Target, a PadR family transcriptional regulator from Panacibacter: MDIQNTQSQMRKGVLEFCILSVIRQGEVYPSDIVEQMKSANLQILEGTLYPLLTRLKNAGLLTYRWVESNSGPPRKYFLMTDKGIEFYGELERTWKELADAVHALTQPNHNENETPTLTK

Starting design, an 89-residue minibinder: GLKKETKELMRDLMIAWIMGKSEEAFREILDKYGVNFRKKGKKLTEENIKLLLKYFKQYAKEEEGMDEDETEYEAKQAEKIFEKIKKNQ

In silico complex, binder last:
């Protein structure tokens, strides 16, 4: 197991949740998703984003709307379905629980009843 | 189903489309996958476009899960892209 693969697997679940969070805020063009993720230092490749959007659409969590473009072909704007919004709510709860658990386990003094660490 | 290289071609075209890439990006994708009209002194033909649209429709249904109406609408838009490339060559 190499470090780069381990880092990639670690980020994967977070990336999907963040992408859904971006879409939850309103209809987005896919290039806007890439730009927002990059600005948050969670860069995602277009080749990774496209299969995710397709999978979520086929699962009924996303749909898209065609928007005419002045300078080219119509654009697809993605938005959440009602099912997607419900699904996202469950993910928010799961994320909070996960974040709390990670914090508790990775901070030596986070325990409510602190236990001194004697190992080196 | 579609051959691996044909699936990759259609996926790359779809990505370029949804990302709003330029006409040149579409030409580069076609060149990469052997619709190599510029490098070999050949031009994109009506037969090439018909074949591209046939594979696009199959890809849309089989890989993207599009229904018939969605597939036909998207194929019409893709045709506009290919026809523009053909006219500008």
């Amino acid at each position: 197991m190499d470090i780069q693969n381990t880092q990639s697997q670690m980020r994967k679940g977070v990336l999907e949740f963040c992408i859904l969070s971006v879409i939850r805020q309103g209809e987005v063009y896919p290039s806007d998703i890439v730009e927002q993720m990059k600005s948050a230092n969670l860069q995602i490749l277009e080749g990774t984003l496209y299969p995710l959007l397709t999978r979520l659409k086929n699962a009924g969590l996303l749909t898209y709307r065609w928007v005419e473009s002045n300078s080219g072909p119509p654009r697809k704007y993605f938005l959440m379905t009602d099912k997607g919004i419900e699904f996202y709510g469950e993910l928010e709860r799961t994320w909070k629980e996960l974040a709390d658990a990670v914090h508790a386990l990775t901070q030596p003094n986070h325990n409510e009843n602190e236990t001194p660490t004697l190992t080196k | 189903g579609l051959k691996k290289e044909t699936k990759e071609l259609m996926r790359d075209l779809m990505i370029a489309w949804i990302m709003g890439k330029s006409e040149e990006a579409f030409r580069e994708i076609l060149d990469k996958y052997g619709v190599n009209f510029r490098k070999k002194g050949k031009k994109l033909t009506e037969e090439n476009i018909k074949l591209l649209l046939k594979y696009f429709k199959q890809y849309a249904k089989e890989e993207e899960g599009m229904d018939e109406d969605e597939t036909e609408y998207e194929a019409k838009q893709a045709e506009k892209i290919f026809e523009k490339i053909k006219k500008n060559q």

The site spans a helical surface of the target, including P30, E46 and Y50, and a neighbouring stretch of strands and loops, including W66, P74 and K76. The binder meets it mainly with helices 1, 3 and 4. Every structure here is computed, and every gain, loss or tie is an estimate rather than a measurement. Each variant is built from, and compared with, the best design so far, called the incumbent.

## Positions 19 and 77

Binder M19, in helix 1, packs against target P30, S31, V34 and E46, while binder Q77, in helix 4, rests on target P74. What do M19→N and Q77→E do together?

The variant is predicted to bind far worse, and no reliable pose emerges. Short, polar asparagine probably cannot fill methionine's largely nonpolar niche, though the new charge at 77 may also contribute.

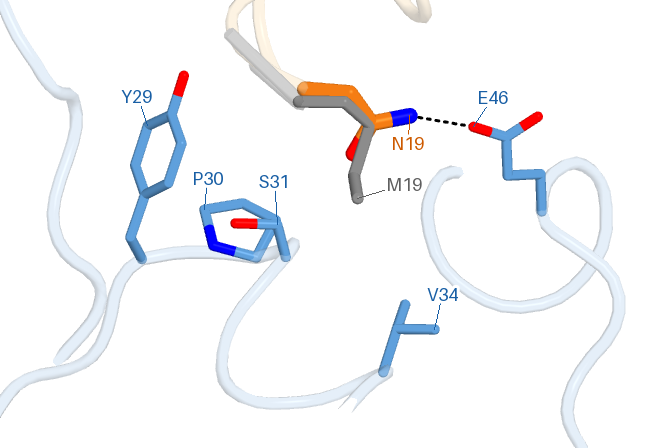
M19→N near target P30, V34 and E46, with the old side chain gray, the new one orange and target residues blue. In every panel, a dashed line is a polar contact in that particular model; the text counts only contacts that most of the models share.

## Positions 21 and 77

Binder K21, in the loop after helix 1, forms a salt bridge with target E46. How does K21→E fare alongside Q77→F, next to target P74?

The modelled interface deteriorates sharply, leaving the binder's placement uncertain. Glutamate facing glutamate would turn attraction into repulsion, but the bulky phenylalanine cannot be ruled out.

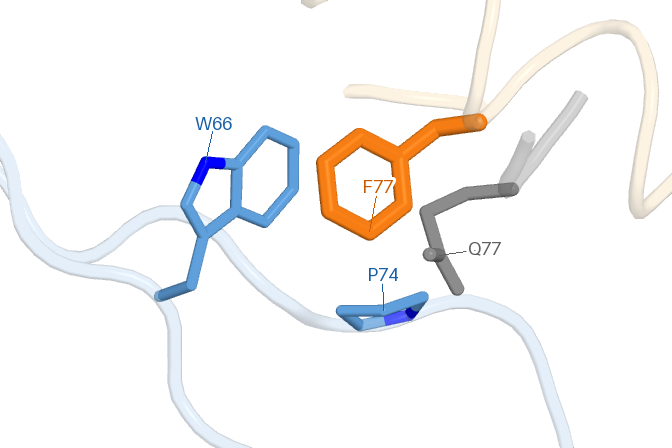
Q77→F with target W66 and P74.

## Positions 17 and 74

Binder W17, in helix 1, packs on target W66 and hydrogen-bonds to the backbone of target P74. Binder E74, in helix 4, touches target W66, hydrogen-bonds to Y64 and pairs with K76. What follows from W17→R with E74→S?

The pair is predicted to destabilize the complex greatly, with no trustworthy pose. Losing either the aromatic packing or the salt bridge could be responsible.

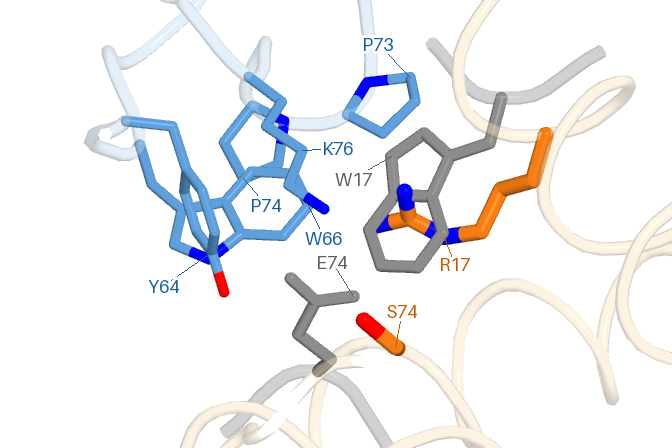
W17→R and E74→S near target Y64, W66, P74 and K76.

## Position 14

Binder M14, in helix 1, lies against target Y50. What happens with M14→K?

This variant is predicted to bind far better and becomes the incumbent. K14 still packs on target Y50, as lysine's hydrocarbon stem allows, while binder E64 stops packing on that ring. The contacts do not explain so large a gain.

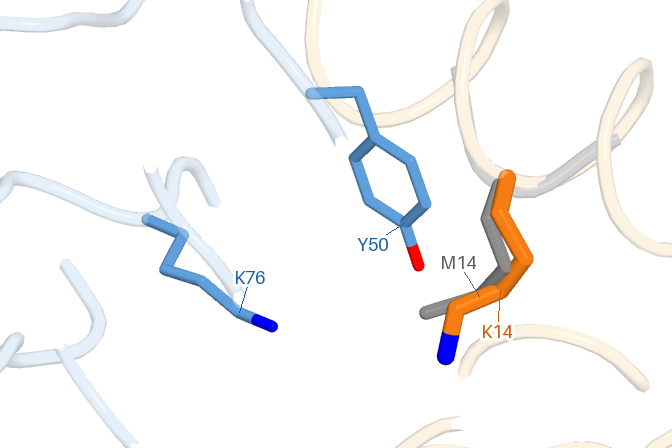
M14→K with target Y50 and K76.

## Position 20

Binder G20, in the loop after helix 1, makes a backbone hydrogen bond to target Y29. How does G20→M change things?

Predicted binding is far worse, and the binder finds no convincing placement. Glycine permits close approach and backbone angles that other residues disfavor, and this loop may need either.

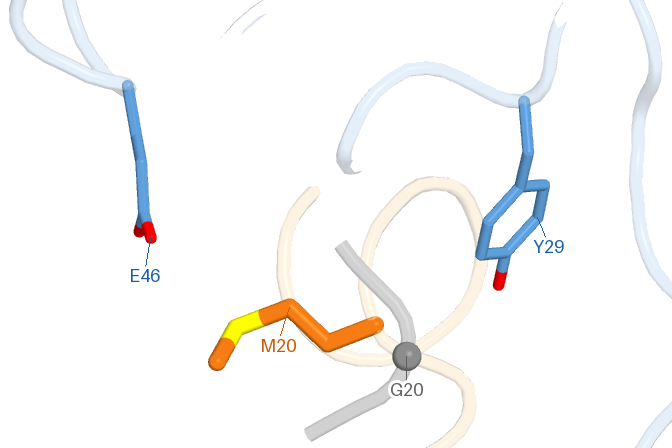
G20→M near target Y29 and E46, with the variant laid onto the earlier design's pose.

## Positions 20 and 64

Binder E64, in helix 3, hydrogen-bonds to target Y50, packs on T54 and reaches N58 through its backbone. What comes of E64→L together with G20→W, at the contact with target Y29?

The modelled interface deteriorates severely and no dependable pose remains. Tryptophan probably suits position 20 no better than methionine does, so this says little about leucine at 64.

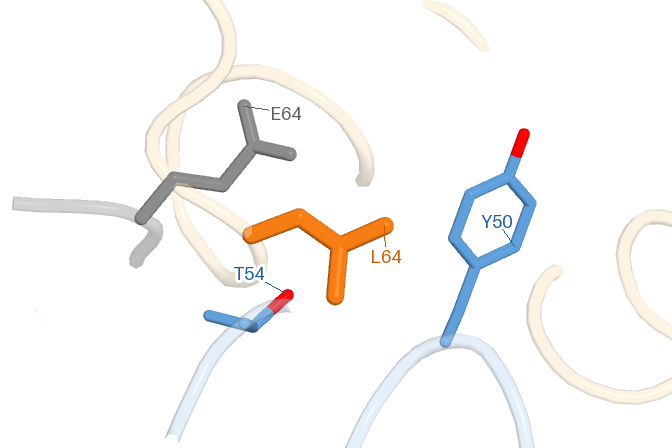
E64→L with target Y50 and T54.

## Position 21

K21→N puts a neutral amide where the binder's lysine pairs with target E46. What is the effect?

The substitution is predicted to destabilize the complex strongly. N21 makes no lasting contact with the target. Together with the glutamate variant, this suggests that the position needs lysine's reach and positive charge.

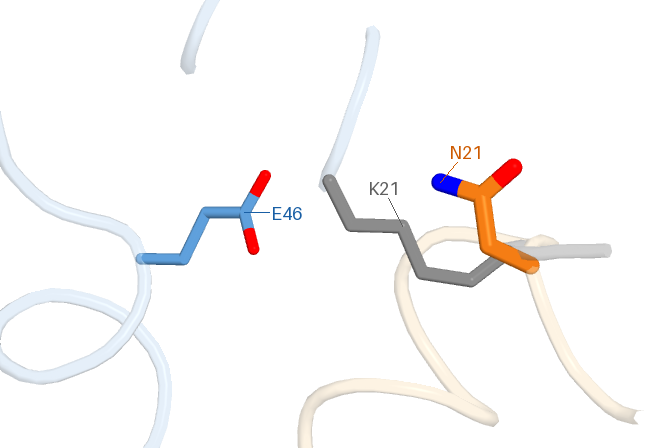
K21→N with target E46.

## Position 77

Binder Q77 rests on the ring of target P74. How does the similarly sized but nonpolar Q77→M compare?

It is predicted to bind worse. M77 keeps the contact with target P74, and binder E64 regains its packing on target Y50, so the contacts offer no clear reason.

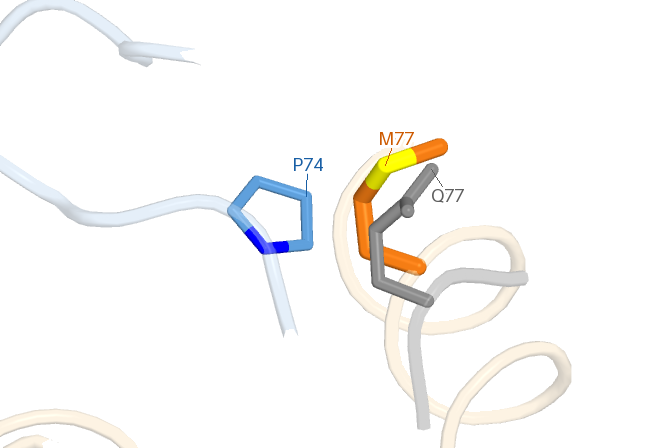
Q77→M with target P74.

## Positions 14 and 64

K14→M restores the binder's original residue against target Y50, and E64→L replaces the glutamate that hydrogen-bonds to the same tyrosine. Where does that leave the design?

Modelled binding is far worse, without a credible pose. The reversion gives up the earlier gain. Yet the starting design docks with M14, so the lost pose points to leucine, which has no side-chain hydrogen bond to offer.

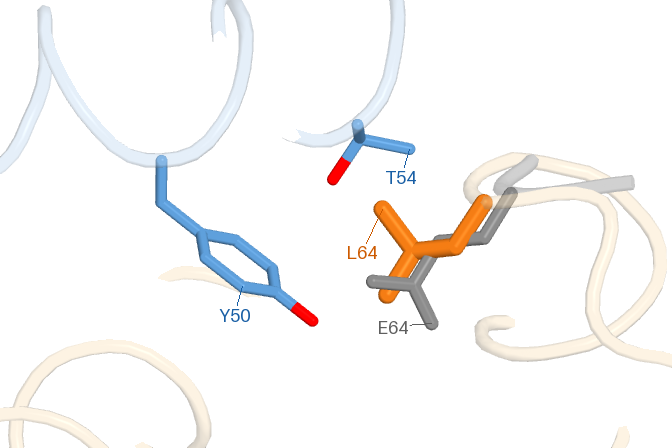
E64→L beside target Y50 and T54.

## Position 81

Binder I81, in helix 4, packs on target P73. What does I81→R bring?

The modelled interface deteriorates. R81 only grazes target P73, although binder I18 gains a backbone hydrogen bond to target Y29. A compact nonpolar side chain probably covers proline better than a long, charged one.

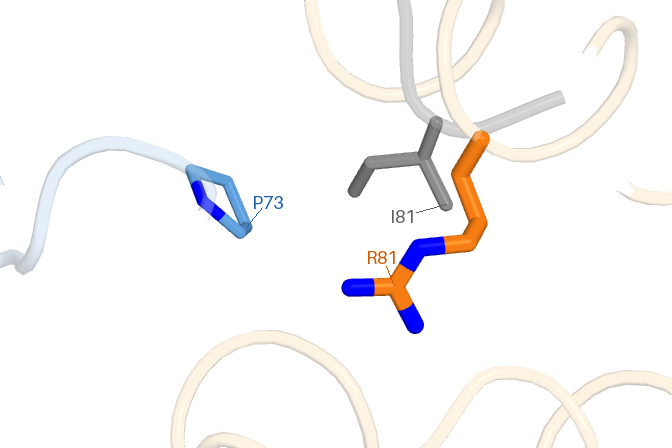
I81→R with target P73.

## Position 74

Binder E74 packs on target W66 and forms a salt bridge with K76. What if E74→Q keeps the shape and removes the charge?

The variant is predicted to bind far worse. Q74 still packs on target W66, but the bridge is gone. Binder E70 also trades its salt bridge with target K57 for a hydrogen bond to W66, and binder E64 gains a backbone bond to target K57. Negative charge appears to matter beside these lysines.

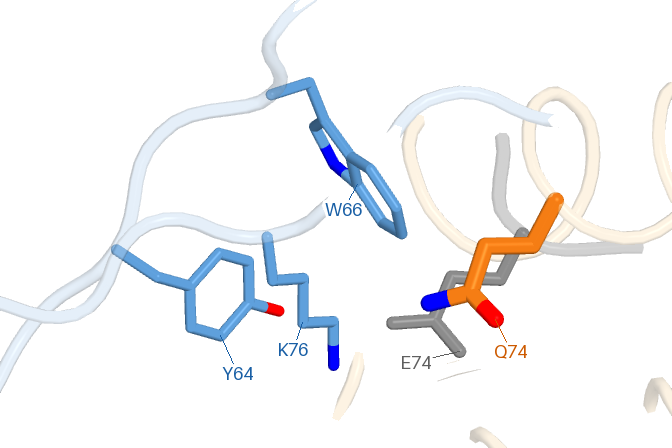
E74→Q with target Y64, W66 and K76.

## Positions 15 and 73

Binder I15, in helix 1, packs on target Y50, and binder Y73, in helix 4, on target W66. How do I15→A and Y73→F fare?

Together they are predicted to destabilize the complex. F73 stays on target W66 and binder E64 picks up packing on target Y50, but A15 has no consistent contact. Lost bulk at 15 is a plausible cause, though the missing hydroxyl at 73 could matter too.

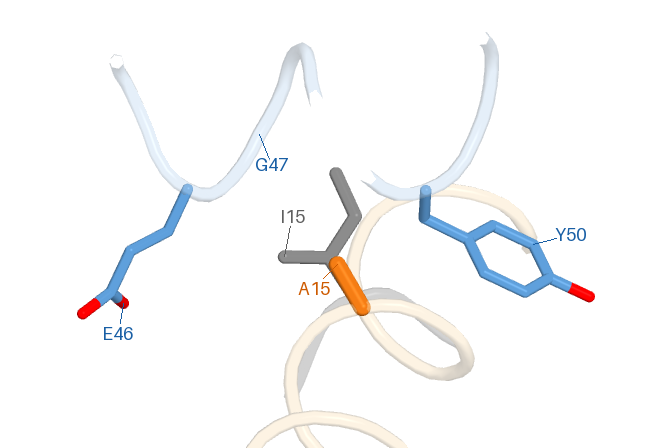
I15→A with target E46, G47 and Y50.

## Position 15

I15→L moves the branch point of a binder side chain that touches target Y50. What difference does that make?

Predicted binding is essentially unchanged, and the incumbent stays. L15 packs on target E46 instead, while binder I18 adds packing on target K76 and a backbone hydrogen bond to Y29. Either medium-sized aliphatic residue seems to serve.

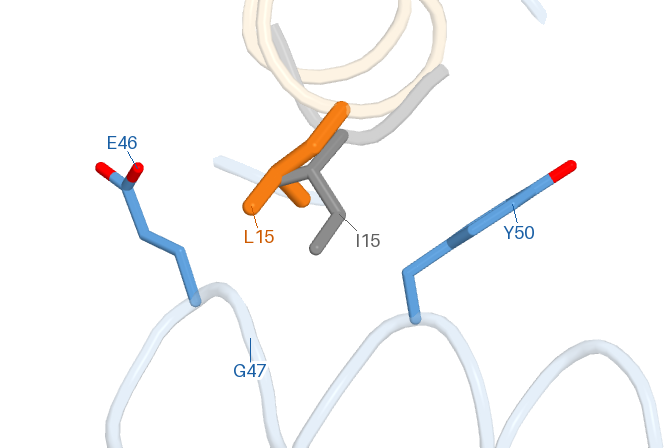
I15→L with target E46, G47 and Y50.

## Positions 64 and 73

Binder E64 touches target Y50, T54 and N58, and binder Y73 lies on target W66. What results from E64→R with Y73→M?

The modelled interface deteriorates drastically, and the pose becomes unreliable. Arginine cannot accept a hydrogen bond as glutamate does, which fits the leucine variants, but methionine's share is unknown.

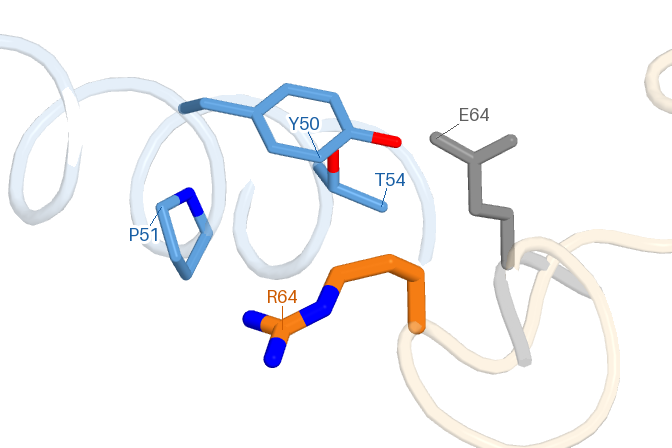
E64→R with target Y50, P51 and T54.

## Position 18

Binder I18, in helix 1, sits among target P30, Y50 and F78. How does I18→L compare?

It is predicted to stabilize the complex, and this variant takes over as incumbent. L18 touches the same residues, and binder R11 gains packing on target Y50. Leucine may fit between the rings more comfortably, and it also tends to favor helices more than isoleucine does.

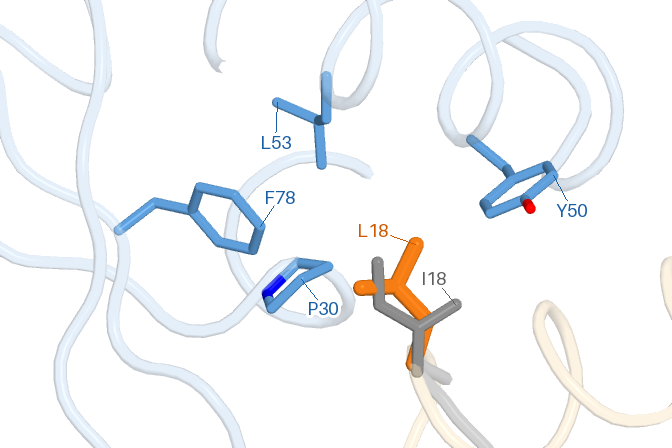
I18→L with target P30, Y50, L53 and F78.

## Positions 59 and 65

Binder Y59, in helix 3, hydrogen-bonds to target Y50, and binder G65, in the following loop, brushes target N58. What do Y59→Q and G65→A do?

The design is predicted to bind far worse. Q59 hardly reaches target Y50, and A65 only skims target K57 and N58. The backbone hydrogen bond to target N58 passes from binder E64 to E63, and binder R11 loses its bond to target G47. A shorter reach at 59 or a stiffer loop could each be the cause.

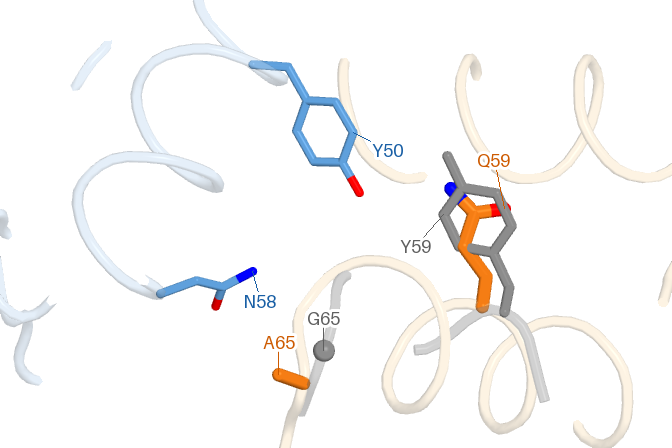
Y59→Q and G65→A with target Y50 and N58.

## Positions 73 and 77

Binder Y73 and Q77, a helical turn apart, pack on target W66 and P74 respectively. What happens when Y73→E accompanies Q77→M?

The modelled interface improves, and both substitutions enter the incumbent. E73 still packs on target W66, and M77 now spans W66 and P74. Binder K80 gains a salt bridge with target E68 and packing on P74. Since Q77→M alone is predicted to bind worse, removing the tyrosine ring may give methionine room. However, Y73→E is never tested alone, and L18 is now present too.

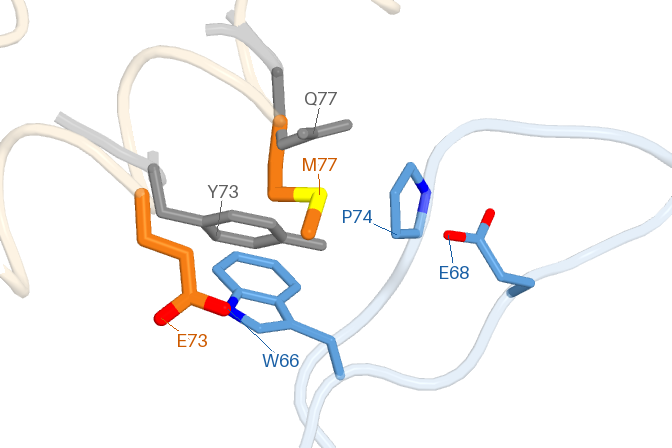
Y73→E and Q77→M with target W66, E68 and P74.

## Position 15 and tryptophan

In the incumbent, binder I15 packs on target E46 and Y50. What does the larger I15→W do?

The substitution is predicted to destabilize the complex. W15 packs on target V34 and E46 and hydrogen-bonds to E46, but the pose shifts. Binder R11 leaves target G47 and Y50 for E46, binder L18 loses target F78, binder E64 meets target P51, and binder D12 comes near the like-charged target E46. The large ring seems to win its contacts by displacing its neighbours.

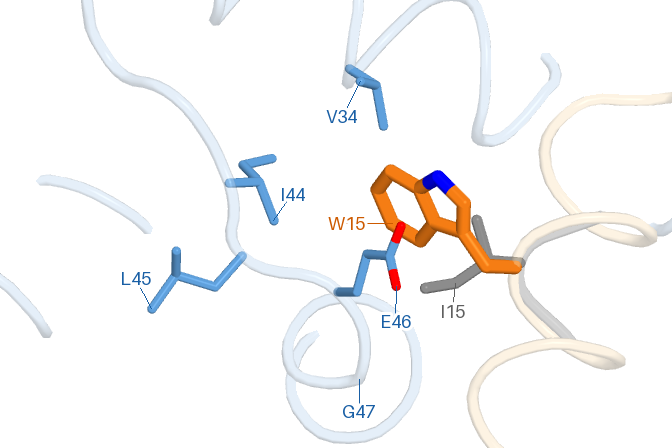
I15→W near target V34, E46 and G47, with the old binder laid onto the new pose.

## The resulting design

The best design carries M14→K, I18→L, Y73→E and Q77→M. It has a confidently modelled interface and is predicted to bind far better than the starting design.

Its sequence: GLKKETKELMRDLKIAWLMGKSEEAFREILDKYGVNFRKKGKKLTEENIKLLLKYFKQYAKEEEGMDEDETEEEAKMAEKIFEKIKKNQ

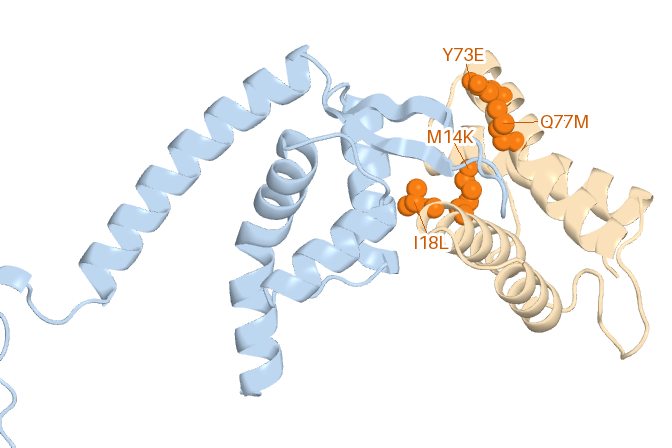
The whole final complex, with the target pale blue, the binder pale orange and side chains that differ from the start as orange spheres.

## What this target wants

Around target P30, Y50 and F78, the predictions favor well-fitted packing from helix 1: leucine at binder position 18, isoleucine or leucine at 15, and lysine over methionine at 14. Binder R11, Y59 and E64 supply hydrogen bonds around target G47 and Y50, and M19 covers target V34, though none of these is changed alone in an incumbent.

Across target W66, P73 and P74, the favored arrangement uses binder W17, a nonpolar I81, and E73 together with M77. Complementary charges frame the packing: binder K21 with target E46, binder E74 with target K76, binder E70 with target K57, and binder K80 with target E68.

The predictions argue against neutralizing binder K21 or E74, putting a bulky residue in place of G20, enlarging position 15 to tryptophan or placing arginine at 81. More tentatively, they disfavor alanine at 15 and leucine or arginine at 64.